The binder covered a mostly helical surface on a PucR family transcriptional regulator from Rubrobacter. A phenylalanine and several aliphatic side chains formed the hydrophobic middle of this patch, with acidic residues and a lysine around its rim.

Target sequence: MSPEPQDLDRLLGDLGGSEVLDGFAALISPLERYDREHNSDLAKTLRVYFESNANASEAAQRLYLHRNSLNYRLLRVQSITGLDLGDPKAKLALQLGLLRATERDRANEPQHPQQVAGNGDRNSQG

Starting minibinder, 63 residues: MDSFEVMEKVLQMIINGEDTKKIEKFYKKQYKELLKTASKQDKLIIPAQVEFFDKLIKKIEAQ

Modelled complex:
């Protein structure tokens, strides 16, 4: 099932576009509701945390946050979702939920890649 | 067998092409037993695992 890394990436993308992960995405829904109600980015924070191999210092750097701010956000994530980020089962469940939620967001986004926030005059597709 | 081990076993049964009714009976029984003593956290996770397999099995049966 994992002969090549690009095969794994493609499989994960296919799963994220599939309704079979909707039950896992429901674990993320309280976090998404909180973010909408409070204009916060806790779901993004959690995604970056997992992309950083669950390394809080690295995630804080990627999010341009102080380490204490990241830690506080992760405590809020645990409180809102009811899931312990130190438990491998909870981590897997949240990662599957985020995989689904992220692919839904990509499907709804216009294709206007990173503008601004950096010095990207162009995100070159070409 | 914890919920993670159940999930791994069910995925293996699906990969091996086992009968979908047998697979469904297996994970529903295992998850029902696990819920009897589940932690608060597992009470949130297990329903997500059940829905995942319910939908996956339906997709397999539709092929």
């Amino acid at each position: 099932m994992s002969p090549e890394p690009q095969d794994l990436d493609r499989l994960l993308g296919d799963l994220g576009g599939s309704e079979v992960l909707d039950g896992f995405a429901a674990l993320i829904s309280p976090l998404e509701r909180y973010d909408r109600e409070h204009n916060s980015d806790l779901a993004k924070t959690l995604r970056v945390y997992f992309e950083s191999n669950a390394n809080a210092s690295e995630a804080a750097q990627r999010l341009y946050l102080h380490r204490n701010s990241l830690n506080y956000r992760l405590l809020r994530v645990q409180s809102i979702t009811g899931l312990d980020l130190g438990d491998p089962k909870a981590k897997l469940a949240l990662q599957l939920g985020l995989l689904r939620a992220t692919e839904r967001d990509r499907a709804n986004e216009p294709q206007h890649p990173q503008q601004v926030a950096g010095n990207g005059d162009r995100n070159s597709q070409g | 067998m914890d919920s993670f081990e159940v999930m791994e076993k069910v995925l293996q049964m699906i990969i091996n092409g086992e009968d979908t009714k047998k697979i469904e009976k297996f994970y529903k029984k295992q998850y029902k037993e696990l819920l009897k003593t589940a932690s608060k956290q597992d009470k949130l996770i297990i329903p997500a695992q059940v829905e995942f397999f319910d939908k996956l099995i339906k997709k397999i049966e539709a092929q």

Binder helix 3 supplied most of the starting interface, with help from helix 1. Each mutant was made from the baseline, the best design up to that point, and compared with it. All structures and outcomes here were computed predictions, not laboratory measurements.

## Mutant 1: S3T/F52I

Binder S3, on helix 1, only grazed target K89, while F52, on helix 3, lay against target V20, L21 and F24. The binder was changed by S3T/F52I, and what followed for predicted binding was a large impairment. No reliable bound arrangement emerged. A smaller, branched isoleucine may have underfilled the space the ring had occupied, but the effects of the two edits could not be separated.

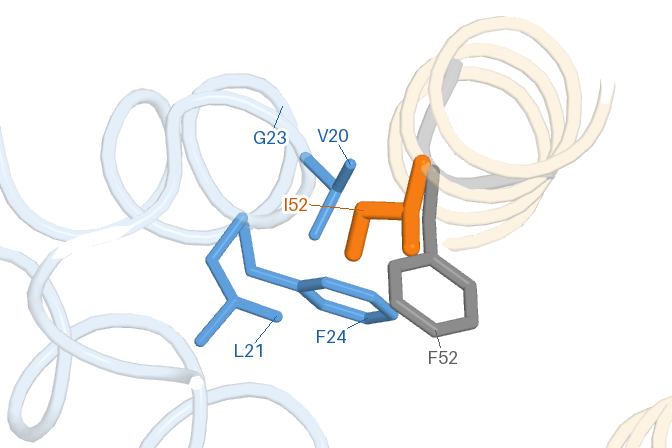
F52I, overlaid on the earlier pose, with the old side chain gray, the new one orange and target V20, L21, G23 and F24 blue. In every panel, a dashed line is a polar contact in that particular model; only those that persist from model to model count as bonds in the text.

## Mutant 2: I45A

I45A shortened a helix 3 side chain that nestled among target L83, K89, A90 and A93. The edit was a predicted loser for binding the target. The mutant could not be placed with confidence, but alanine was probably too short to fill this nonpolar hollow.

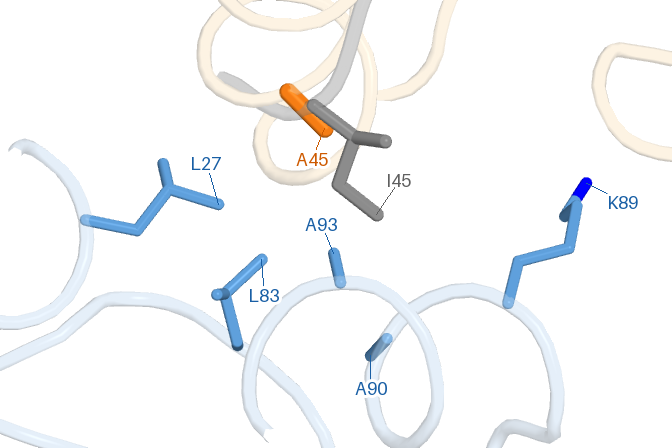
I45A, overlaid on the earlier pose, with target L27, L83, K89, A90 and A93.

## Mutant 3: D42W

Binder D42, on helix 3, formed a salt bridge with target K89. The complex with the D42W mutant was predicted to hold together less tightly than the baseline complex. Its geometry was uncertain. Loss of the negative charge was a likely cause, and the bulk of tryptophan may have added to it.

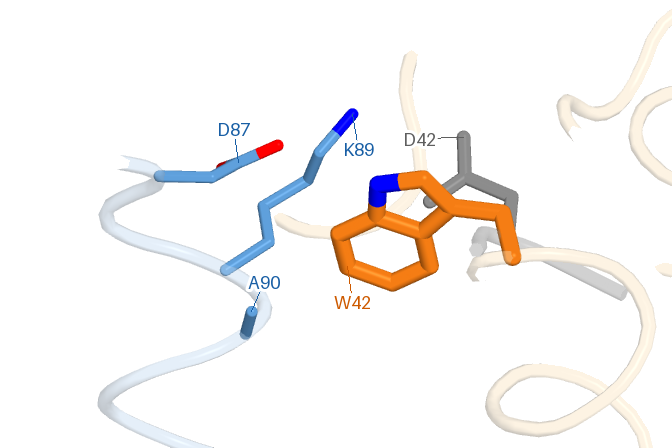
D42W, overlaid on the earlier pose, beside target D87, K89 and A90.

## Mutant 4: L56F

Binder L56, late in helix 3, made only glancing contact with target V20. Once L56F was made, the binder was expected to grip the target more loosely than the baseline did. No dependable pose was found, and the slight original contact did not explain the loss.

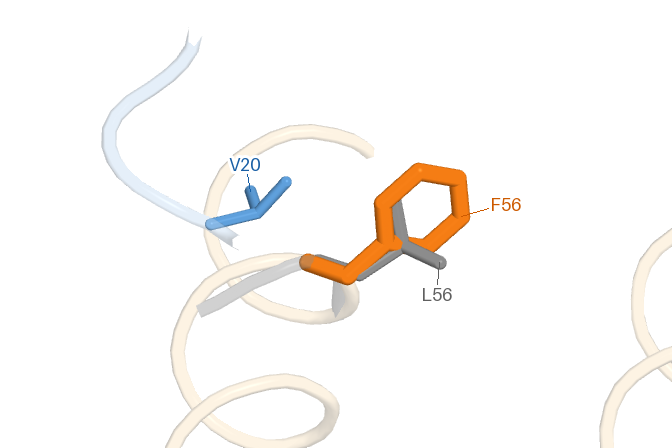
L56F, overlaid on the earlier pose, near target V20.

## Mutant 5: F4M/A48D

Binder F4, on helix 1, rested against target K89 and L92, and A48, on helix 3, sat close against target G23, F24 and L27. Predicted affinity following F4M/A48D turned out far lower. The binder's placement was left in doubt. Burying a carboxylate against nonpolar groups is costly, which made A48D a plausible cause, although neither edit was tested alone.

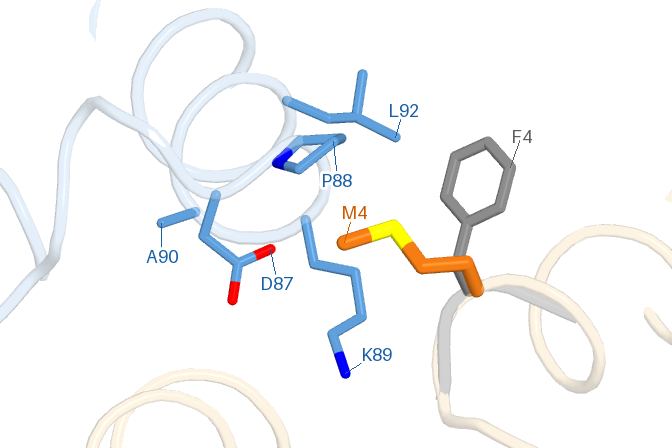
F4M, overlaid on the earlier pose, with target D87, P88, K89, A90 and L92.

## Mutant 6: D42N

D42N replaced the binder's salt-bridge partner for target K89 with a neutral amide of nearly the same shape. This edit decreased the binder's computed affinity for the target. There was no trustworthy complex to inspect, but with size hardly altered, the result pointed to the charge as the useful feature.

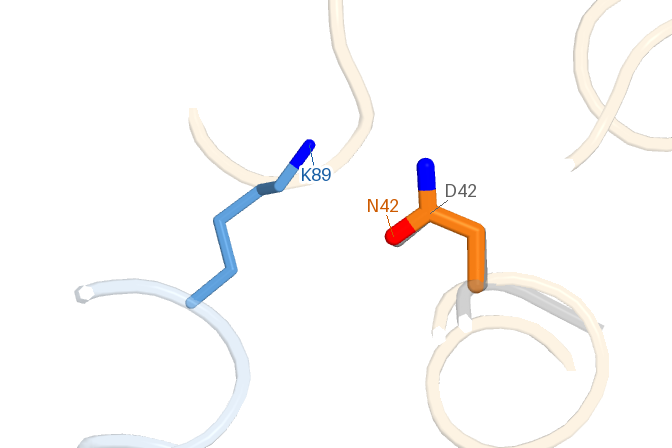
D42N, overlaid on the earlier pose, beside target K89.

## Mutant 7: E51H

Binder E51, on helix 3, lay against target G23. It was changed by E51H, and what followed for modelled binding was essentially no net effect. Histidine touched target D22 as well as G23, while binder K55 lost its salt bridge to D22. These shifts may have cancelled, or neither mattered much. The starting design remained the baseline.

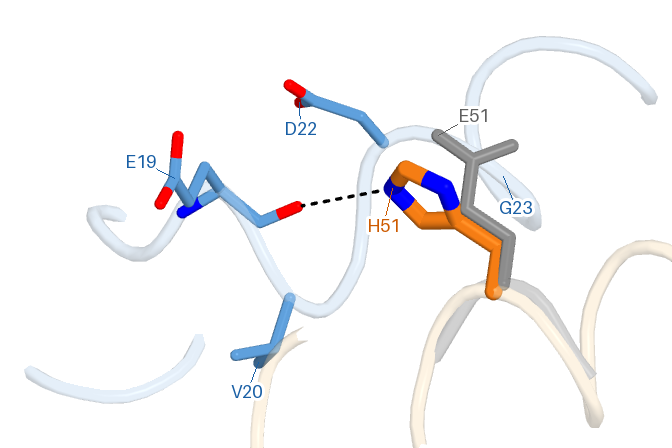
E51H with target E19, V20, D22 and G23.

## Mutant 8: E51G

E51G removed altogether the binder side chain that met target G23. The prediction called this edit about neutral for binding. Glycine retained only a faint contact with target V20, which suggested that the glutamate had contributed little. The edit was not kept.

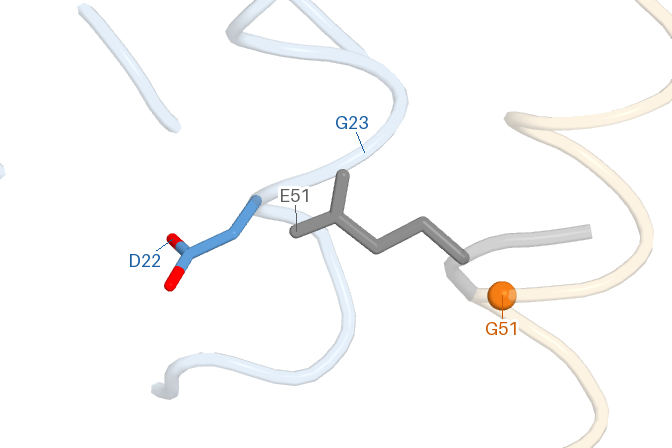
E51G beside target D22 and G23.

## Mutant 9: F4M/Q49F

Binder F4 touched target K89 and L92, and the polar Q49, on helix 3, leaned on target F24. The F4M/Q49F mutant was predicted to form a far tighter complex than the baseline, and both edits were carried forward.

M4 kept the same partners, while F49 reached target L92 as well as F24. An aromatic ring probably suited this hydrophobic surface better than an amide, which gives up hydrogen bonds to water when buried. Still, neither edit was isolated, so the credit belonged to the pair.

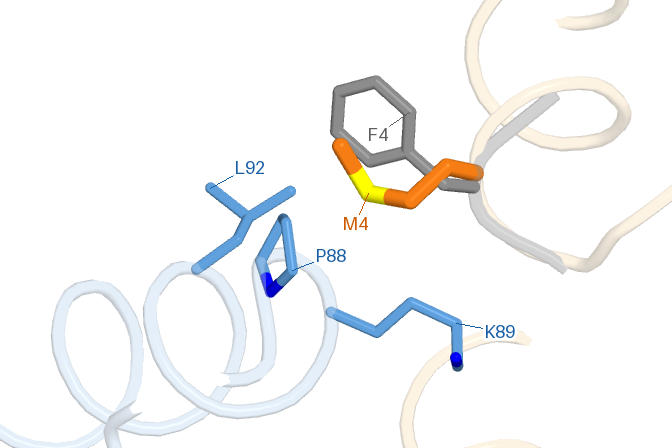
F4M, with the old binder overlaid on the new pose, near target P88, K89 and L92.

## Mutant 10: A48I

In the new baseline, binder A48 sat against target G23 and F24. Once A48I was made, the modelled grip on the target became far looser. Isoleucine added contact with target L27, and binder D42 pressed against target K89, but binder L44 lost target L83 and binder K55 lost its salt bridge to target D22. The larger side chain likely wedged helix 3 out of its close fit.

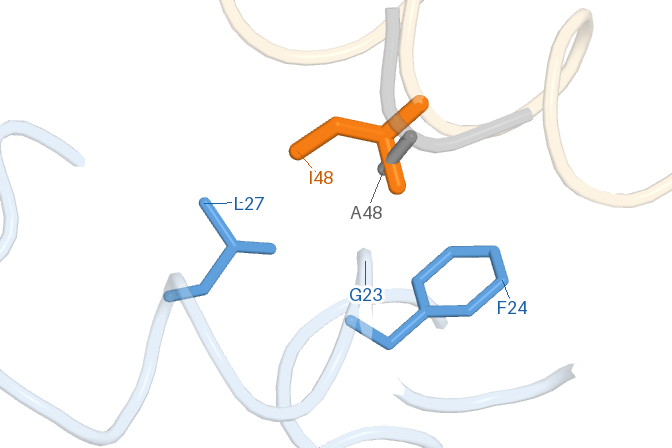
A48I against target G23, F24 and L27.

## Mutant 11: E18L

Binder E18 lay in a loop and had no consistent contact with the target. Computed affinity following E18L turned out lower. Leucine found no lasting partner either, so the interface contacts offered no explanation.

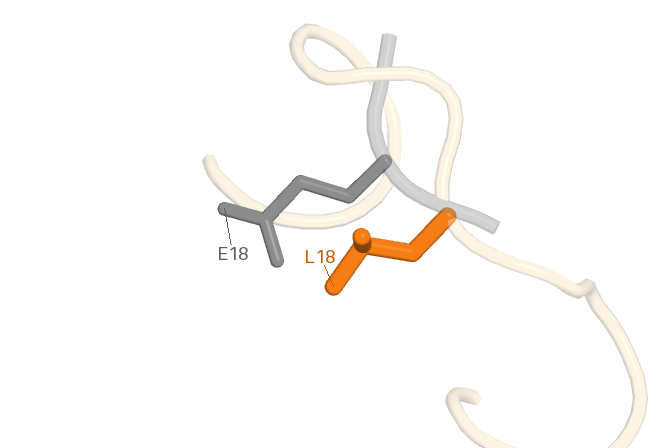
E18L, with no target residue close enough to be drawn.

## Mutant 12: Q41E

Q41E placed a charge on a helix 3 residue that touched target L83 and D87 and hydrogen-bonded to both D87 and the backbone of target D84. The edit sharply decreased the binder's predicted affinity. Glutamate lay against L83 and D84 and kept the backbone bond, but lost the bond to D87. Unlike an amide, a carboxylate cannot donate a hydrogen bond, and it probably repelled the nearby aspartate.

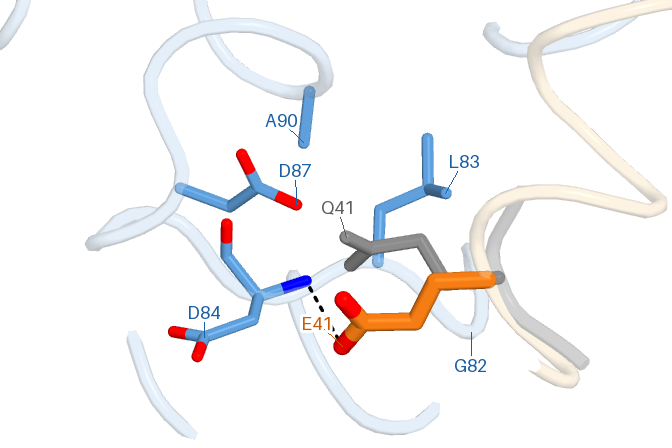
Q41E among target G82, L83, D84, D87 and A90.

## Mutant 13: M7F

Binder M7, on helix 1, contacted target L92 in this baseline. The binder was changed by M7F, and what followed was an enhancement of predicted binding, so the edit joined F4M/Q49F in the baseline. F7 also rested on L92, while binder F49 lost touch with that residue. The rigid ring may have covered the leucine better, though the contacts alone did not account for the gain.

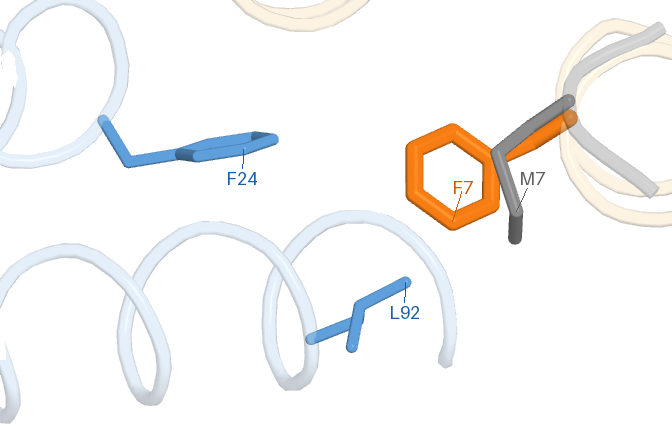
M7F with target F24 and L92.

## Mutant 14: D42Y

D42Y put a neutral aromatic residue where the binder's aspartate paired with target K89. It was a heavy loser for predicted binding. Tyrosine touched target D87 and K89 and hydrogen-bonded to D87. Elsewhere, binder D2 gained a salt bridge to K89 and binder I45 reached target A93, but binder F7, Q41 and I45 lost their packing against target L92, D87 and K89, respectively. The new contacts apparently could not make up for the original ion pair and the disturbed fit.

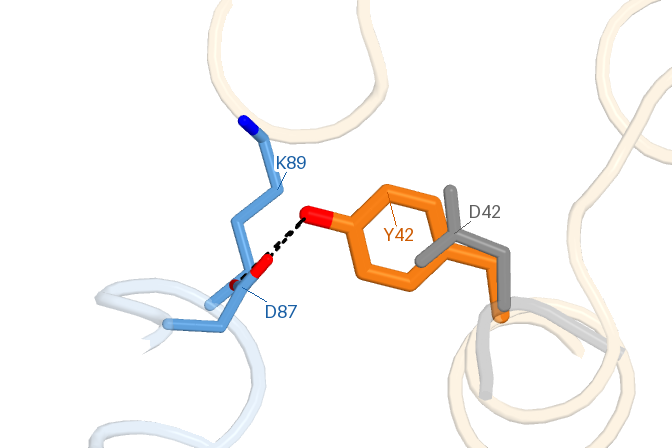
D42Y beside target D87 and K89.

## Mutant 15: E51N

Binder E51 still rested on target G23. The complex with the E51N mutant was computed to be about as tight as the baseline complex, and the edit was not kept. Asparagine stayed against G23 and hydrogen-bonded to its backbone. As with histidine and glycine, the position seemed tolerant, and the new bond may merely have replaced one to water.

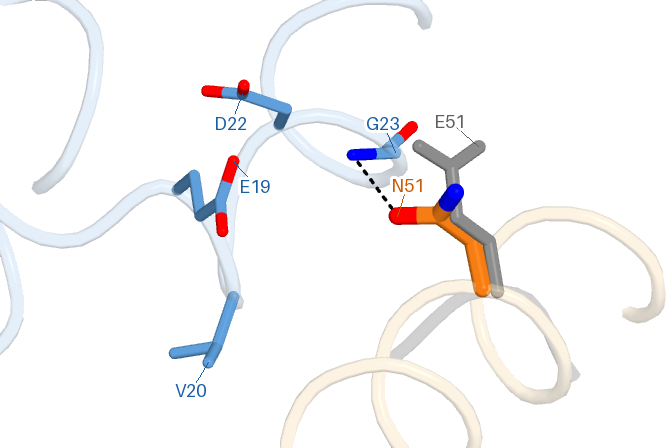
E51N with target E19, V20, D22 and G23.

## Mutant 16: A48P

Binder A48 now lay against target F24 and L27. With A48P made, the binder was expected to hold the target more loosely than the baseline did. Proline kept both partners and added target G23, which binder E51 no longer touched, and binder F49 regained target L92. Proline lacks the backbone NH needed for helical hydrogen bonding, so strain in helix 3 was a likely cost.

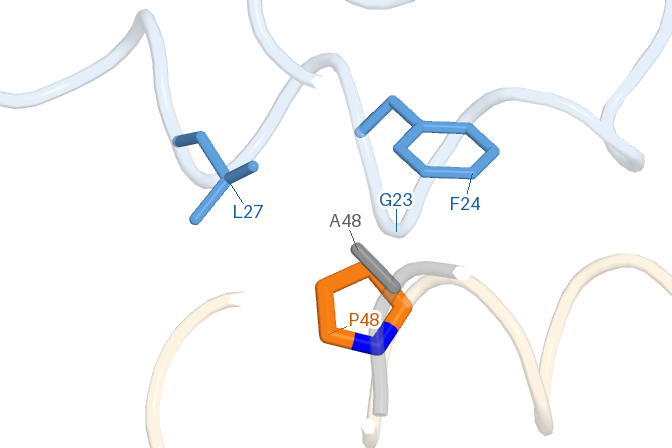
A48P against target G23, F24 and L27.

## Mutant 17: D42N

D42N was made again, now on the F4M/M7F/Q49F baseline, where binder D42 still paired with target K89. Predicted affinity turned out far lower. Asparagine only brushed K89, while binder F49 regained target L92 and binder E51 lost target G23. Every replacement at this position had removed the negative charge and fared worse, which supported an important role for the salt bridge.

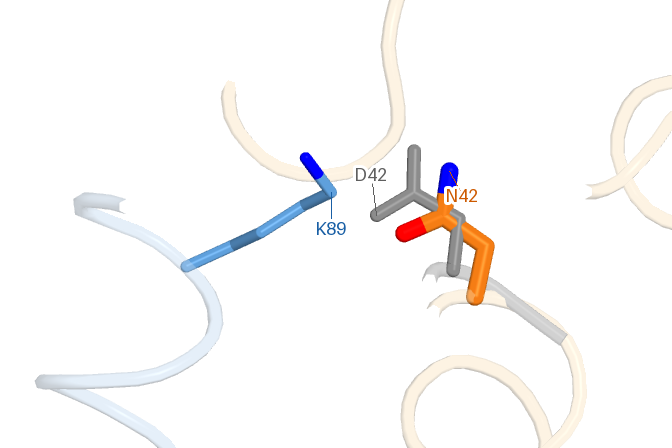
D42N beside target K89.

## Mutant 18: S3A

S3A removed a hydroxyl near the start of binder helix 1, where serine only skimmed target K89. The edit increased the binder's predicted affinity and was kept. Alanine's own contact with K89 remained marginal, but binder E8 gained a hydrogen bond to target S2, and binder F49 and L56 met target L92 and L15, respectively. Alanine favors helices, so the benefit may have come indirectly from a steadier helix 1.

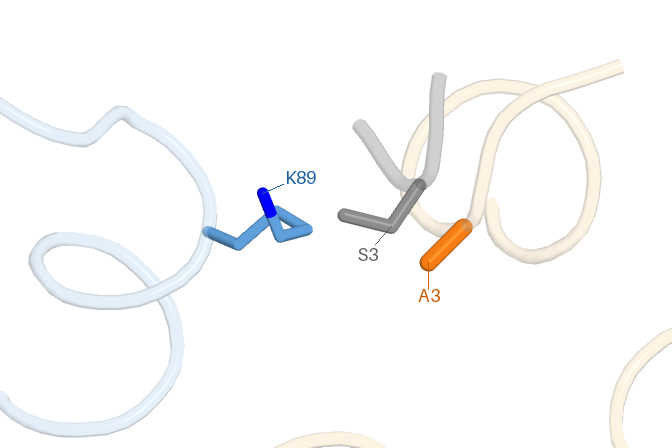
S3A near target K89.

## The resulting design

The best design overall carried S3A/F4M/M7F/Q49F. Its interface was modelled with confidence, and its predicted binding was far better than that of the starting design.

Final sequence: MDAMEVFEKVLQMIINGEDTKKIEKFYKKQYKELLKTASKQDKLIIPAFVEFFDKLIKKIEAQ

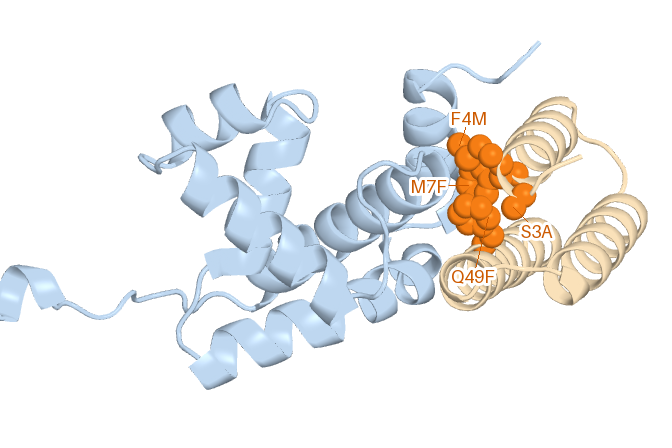
The whole final complex, with the target pale blue, the binder pale orange and the side chains that differ from the start as orange spheres.

## What the target wanted from a binder

The predictions favored a hydrophobic center on binder helix 3, with F49 and F52 over target F24, and a substantial aliphatic side chain, I45, among target L83, K89 and A90. Binder position 48 did best as alanine, small and suited to a helix. On helix 1, M4 and F7 covered target L92, and alanine was preferred to serine at position 3. The evidence for positions 4, 49 and 52 came only from paired edits.

In the final model, binder E8, L11, I14, L56 and I60 extended the interface over the target's N-terminal stretch, from S2 to L15, although the value of those contacts was not tested separately.

At the rim, the predictions favored matched polar groups: a neutral amide at binder position 41 for target D87 and the D84 backbone, and a negative charge at position 42 for target K89. Binder K55 and K59, never edited, formed salt bridges with target D22 and E19. Binder position 51 accepted histidine, glycine or asparagine with little consequence.

The binder edits to avoid, by these predictions, were an acid at 41, loss of the acid at 42, truncation at 45, and bulk or proline at 48. L56F and E18L were also disfavored, for reasons the contacts left unclear.